The target was ribosome-binding factor A from the FCB group, possibly a single domain of it: MTEHDLPKVKDVIEQTLRERCGDVFELIAVRPDFDQYGDEILVIKAIFNEDRLGAQRTSGLIRHLRPKLAEVGTEAFPIISFIAKSELRDRDLEAFRSY

The starting binder was a nanobody, numbered sequentially along its chain: EVQLQESGGGLVQAGGSLRLSCAASGSISSFDIIGWYRQAPGKQREVVAVIIGRSGALYVDSVKGRFTISRDNAKNTVYLQMNSLKPEDTAVYYCNVLRLLGGNYDEWGKGTLVTVSS

Co-folded model of the target and the binder:
Amino acid sequence: MTEHDLPKVKDVIEQTLRERCGDVFELIAVRPDFDQYGDEILVIKAIFNEDRLGAQRTSGLIRHLRPKLAEVGTEAFPIISFIAKSELRDRDLEAFRSY
Amino acid sequence: EVQLQESGGGLVQAGGSLRLSCAASGSISSFDIIGWYRQAPGKQREVVAVIIGRSGALYVDSVKGRFTISRDNAKNTVYLQMNSLKPEDTAVYYCNVLRLLGGNYDEWGKGTLVTVSS
């Protein structure tokens, strides 16, 4: 995946997250990467501004997201971490520097 | 490339206040995380206060209620208001901007020294 394609991929991720979880995200960070087998992945961290997000809001998210990612040209598997803004720690902020 | 320059550091007595400014050479509105970090002698650089996204402010526990981060996108400037300063706040303070899309764009200022005397 090229740097030119990444904005479209981020837009798809943001739209899908808002549709299924609501307009609760302060920041959605997306980094392309490779797993230990060389397969392409998308490392996604979503910072939300509520106390909790609830499993029912995130259930089936990957199944819904993957076809939309394919439509914009990537088969990379999305790995999503949801982090409440109130629970962010120094280590979480430092991890963003590797994105 | 955006260049960052901090100002407003200096020597202040405990209980006093300082206002740090970080002037950017270009637009800061596109950055995802903007903020202030500090490094005391012999220690690792640590987060002090950051703005996440447009308005989500976050503070390390030791400065909550004493420090306030803000930004002025029209002036491309980030501020740190530091009140009720303690000797433990003595450090070099660094401004940082981080954009996370398309590979990291991570720029640091040169730092400004804050010394808080007892």

The site combined target strands (E26, L27, A29) with helices bearing K10, L93, F96 and R97. The binder's CDR1 and CDR2 met around target L27, while CDR3 and the framework surrounded target R97. Binding was never measured; every structure and outcome here was computed.

## Round 1: G56L, L58A, D106E

In CDR2, G56 grazed target E26 and K85, and L58 rested on target L88; in CDR3, D106 formed a salt bridge with target R97. With G56L, L58A and D106E, predicted binding improved greatly, making this the running best.

L56 lay against target E26 and K85, A58 met L93, and E106 kept the bridge while also leaning on R97. Binder R54 and S55 gained hydrogen bonds to target E26. CDR2 probably seated better, though no substitution could be credited alone.

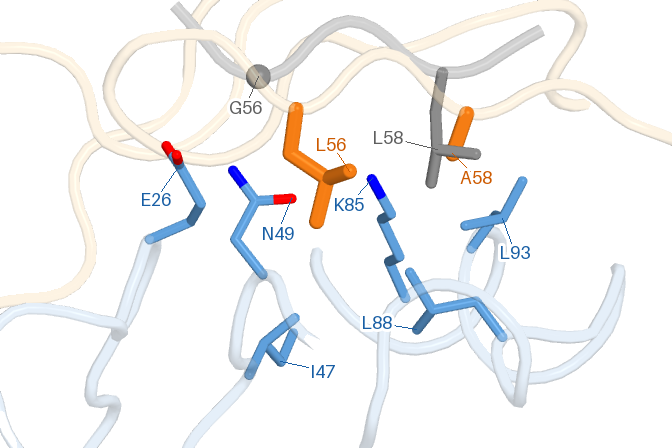
G56L and L58A near target E26, K85, L88 and L93, with old side chains gray, new ones orange and target residues blue. Dashes in these pictures mark polar contacts in a single prediction; the text goes by what most predictions agree on, which may be fewer bonds.

## Round 2: S55T, L100A

S55 hydrogen-bonded to target E26, and CDR3's L100 brushed target K10, L27, A29, F96 and Y99. Introducing S55T and L100A gave a decline in predicted binding.

T55 preserved the hydrogen bonds, while A100 reached only target Y99. Lost hydrophobic coverage was a plausible cause.

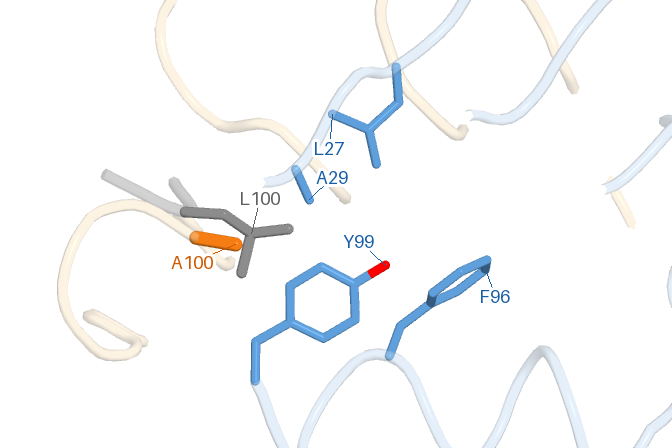
L100A beside target L27, A29, F96 and Y99.

## Round 3: G53I, L56N, Y59I

Within CDR2, G53 skimmed target E26, L56 covered E26 and K85, and Y59 lightly met D90 and L93. G53I, L56N and Y59I rendered the binder far less potent in the prediction than the running best.

The variant could not be placed reliably. Glycine permits backbone shapes that isoleucine resists, so the loop may have been distorted.

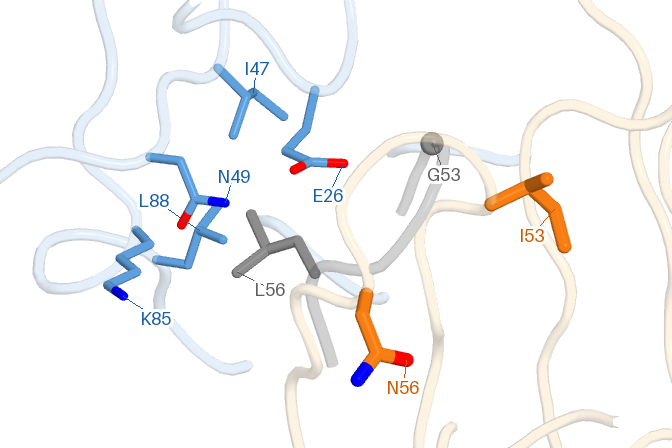
L56N and G53I, overlaid on the earlier pose, near target E26 and K85.

## Round 4: I33T, R54F, L56V

CDR1's I33 touched target F96, R54 made a backbone hydrogen bond with target E26, and L56 lay over E26 and K85. Computed affinity following I33T, R54F and L56V turned out much lower.

No dependable pose emerged. Threonine and valine both offered less nonpolar surface than their predecessors, which may have mattered.

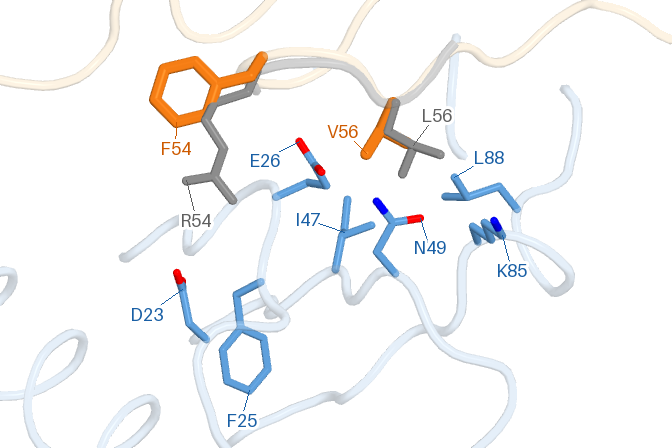
L56V and R54F, overlaid on the earlier pose, near target F25, E26 and K85.

## Round 5: L98A, L101P

In CDR3, L98 sat against target F96 and R97, and L101 just reached target P7 and K10. With L98A and L101P, modelled binding weakened sharply.

A98 had no consistent partner, and P101 touched target L6. Alanine probably left a gap, and proline may have constrained the loop.

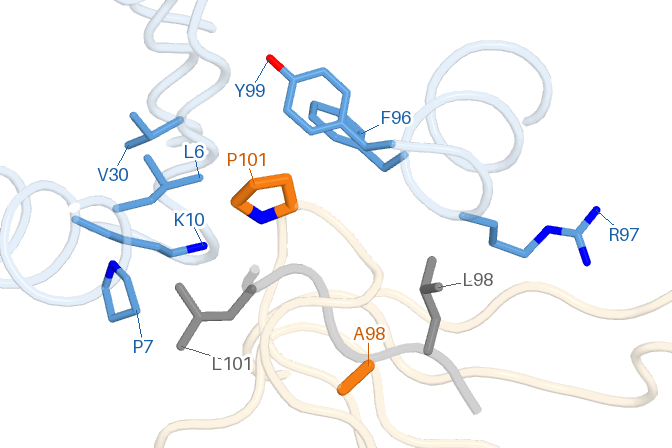
L101P and L98A with target L6, P7, K10, F96 and R97.

## Round 6: I52V, A58G

CDR2's I52 contacted target L27 and F96, while A58 rested on target L93. Introducing I52V and A58G brought a drop in predicted binding.

V52 met target L27 and L93 but lost F96, and G58 only skirted D90 and L93. Binder V47 also lost its hold on target L93 and E94. Trimming both side chains likely loosened the hydrophobic fit.

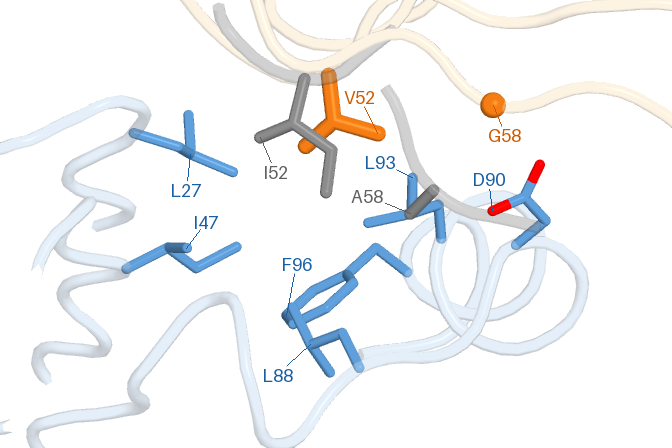
I52V and A58G among target L27, D90, L93 and F96.

## Round 7: L98Y, E106A

L98 adjoined target F96 and R97, and E106 paired with R97. L98Y and E106A left the binder less potent, as modelled, than the running best.

Y98 touched target R97 and hydrogen-bonded to its backbone, but A106 made no lasting contact. The new bond apparently did not make up for losing the salt bridge and the F96 contact.

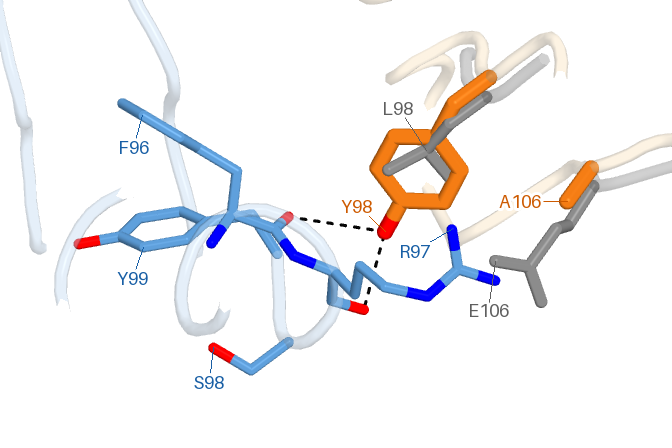
L98Y and E106A around target F96 and R97.

## Round 8: L101F, G103K

L101 lay at the fringe of target P7 and K10; G103, also in CDR3, had no regular partner. Predicted affinity following L101F and G103K turned out higher, and this became the running best.

F101 settled against target P7 and K10, while K103 stayed free. An aromatic ring suits proline's ring and lysine's hydrocarbon stem, making F101 the likelier contributor, although it was not tested alone.

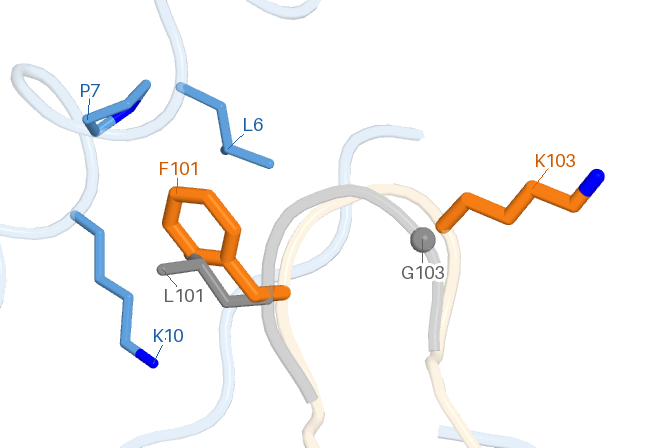
L101F and G103K near target L6, P7 and K10.

## Round 9: I33M, I52K

I33 touched target F96, and I52 now nestled among target L27, I47 and F96. With I33M and I52K, computed binding weakened greatly.

The binder adopted a different pose, with M33 on target D35 and Q36, and K52 on Q36. The hydrophobic patch probably could not accommodate lysine's charge.

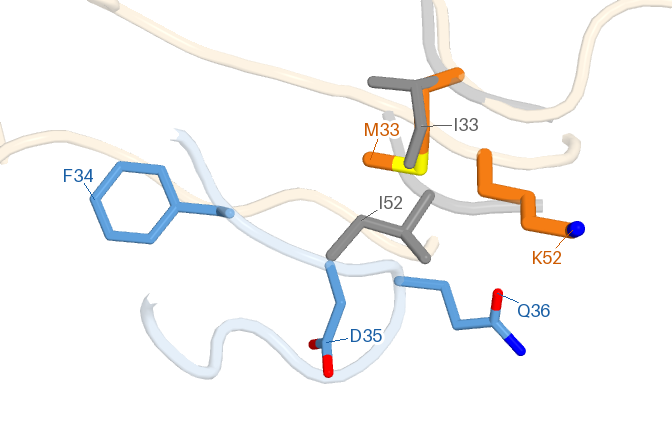
I52K and I33M near target F34, D35 and Q36, with the old binder overlaid on the new pose.

## Round 10: I52F, R54A

I52 occupied the same patch, and R54 bonded through its backbone to target E26. Introducing I52F and R54A produced a steep decline in predicted binding.

F52 reached target I47, L88, L93 and F96, and A54 kept the backbone bond. However, binder L98 lost target F96, and E106 no longer lay against R97. The bulkier ring may have shifted the binder, or arginine's charge may have been missed near target E26.

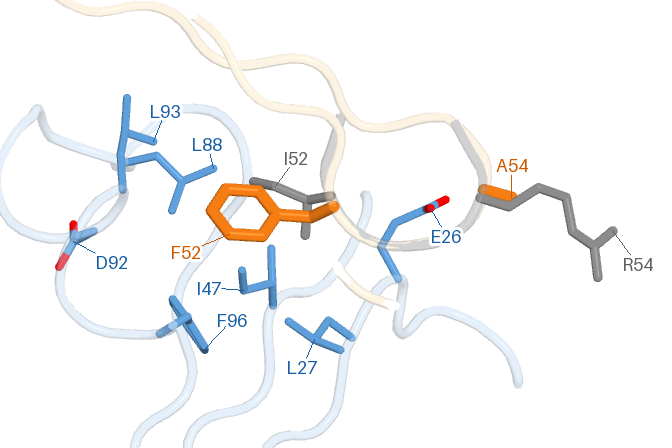
I52F and R54A with target E26, L27, I47, L93 and F96.

## Round 11: I33Y, I52G

I33 and I52 shared target F96, with I52 also meeting L27 and I47. I33Y and I52G were predicted to make the binder far less potent than the running best.

Its placement was uncertain. Glycine presumably vacated the patch, and tyrosine may have crowded its edge.

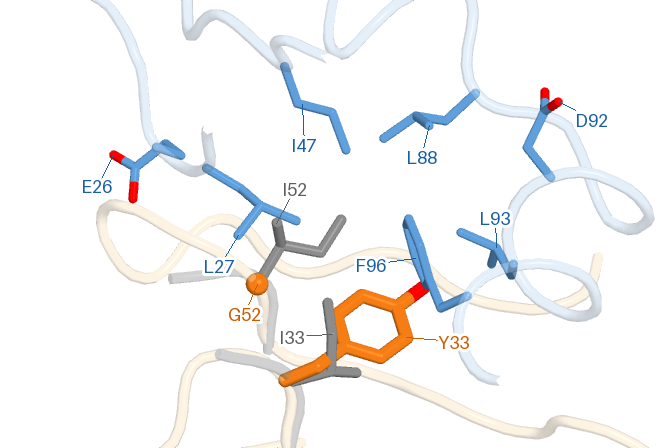
I33Y and I52G, overlaid on the earlier pose, near target L27, I47 and F96.

## Round 12: F101S, K103G, E106D

F101 covered target P7 and K10, K103 had no stable partner, and E106 engaged target R97. Modelled affinity following F101S, K103G and E106D turned out much lower.

S101 grazed target L6 and V30, and G103 brushed E3 and R31. D106 kept the salt bridge without lying along R97. Smaller side chains likely cost CDR3 its close fit.

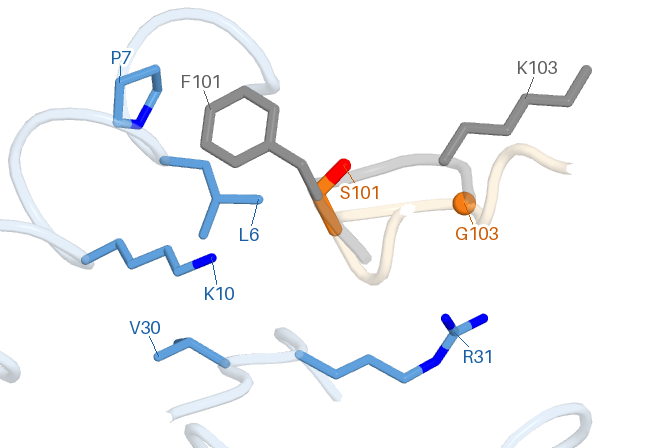
F101S and K103G near target L6, P7, K10, V30 and R31.

## Round 13: A58L, F101L

A58 touched target L93, and F101 lay over target P7 and K10. With A58L and F101L, both returns to starting residues, predicted binding weakened markedly.

L58 met target L88 and L93, while L101 met L6 and K10 but not P7. Framework Y37 lost target R97, and V47 lost its bond to target E94. The larger residue at 58 may have displaced the framework, though the two effects were inseparable.

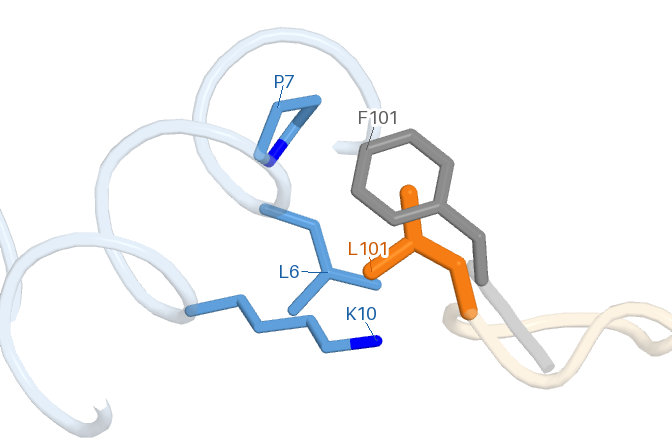
F101L beside target L6, P7 and K10.

## Round 14: G53A, L56Q, N104D

G53 skimmed target E26, L56 rested on E26 and K85, and CDR3's N104 lightly touched target R97 and Y99. Introducing G53A, L56Q and N104D led to a large fall in computed binding.

No trustworthy pose was available to explain it. As in round 3, G53 was replaced and position 56 became polar, so either remained suspect.

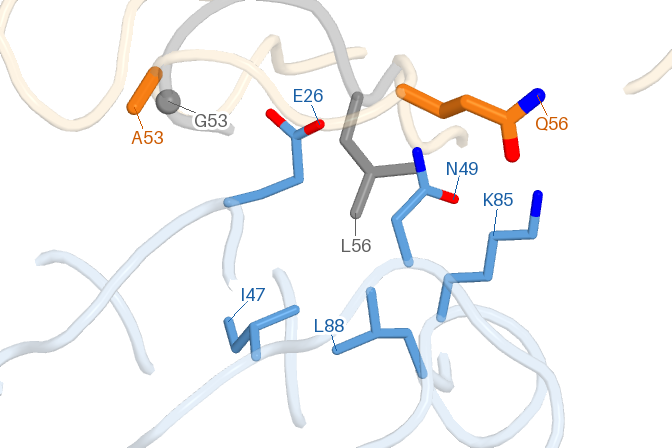
L56Q and G53A, overlaid on the earlier pose, near target E26 and K85.

## Round 15: I33L, I52V, S55R

I33 met target F96, I52 spanned L27, I47 and F96, and S55 hydrogen-bonded to target E26. I33L, I52V and S55R made the modelled binder much less potent than the running best.

L33 retained target F96, but V52 kept only L27, and R55 scarcely reached E26. Opposite charge seemed a poor replacement for serine's well-placed hydrogen bonds.

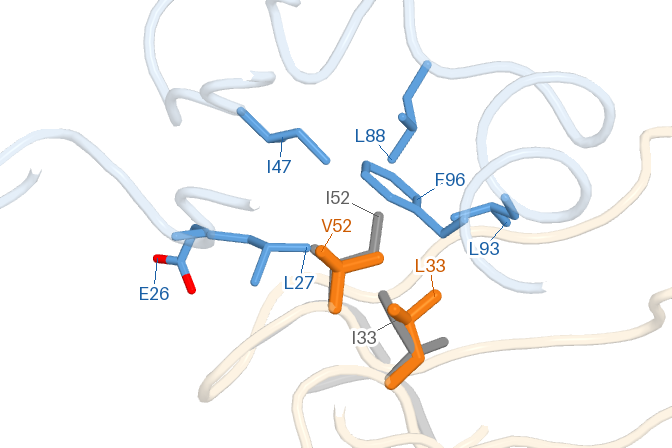
I52V and I33L among target L27, I47 and F96.

## Round 16: D32E, A58T

CDR1's D32 lay against target L27, and A58 against target L93. Predicted affinity following D32E and A58T turned out far lower.

The binder had no convincing placement, leaving the cause unclear. Both substitutions added bulk where room may have been limited.

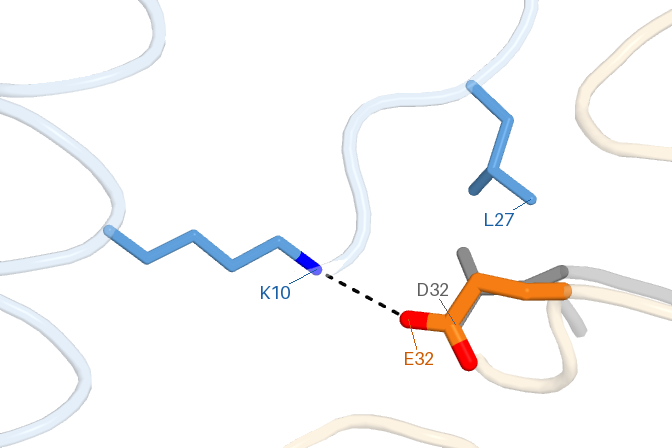
D32E near target K10 and L27.

## What the target wants

The best design overall came from round 8 and carried G56L, L58A, L101F, G103K and D106E: EVQLQESGGGLVQAGGSLRLSCAASGSISSFDIIGWYRQAPGKQREVVAVIIGRSLAAYVDSVKGRFTISRDNAKNTVYLQMNSLKPEDTAVYYCNVLRLFGKNYEEWGKGTLVTVSS

Its predicted binding was far better than the start's, with moderate confidence in the interface.

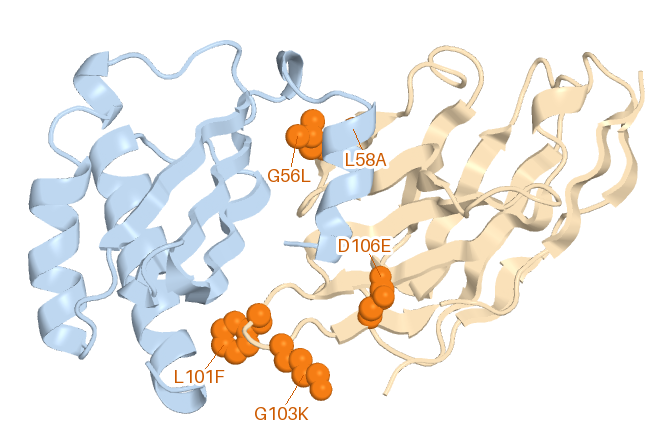
The final complex, with the target pale blue, the binder pale orange and side chains that differ from the start as orange spheres.

Substitutions always came in groups, so preferences at single positions are inferences. The predictions favored medium-sized hydrophobic side chains around target L27, I47 and F96, supplied by binder I33, I52 and L98. In CDR2 they favored glycine at 53, serine at 55 bonding to target E26, leucine at 56 over E26 and K85, and a small alanine at 58 against L93. In CDR3 they favored leucine at 100, an aromatic ring at 101 over target P7 and K10, and glutamate at 106 pairing with R97, which framework Y37 and W108 flanked.

The predictions argued against charging or resizing position 52, replacing G53, making 56 polar, moving away from alanine at 58, and shortening CDR3's contacting side chains.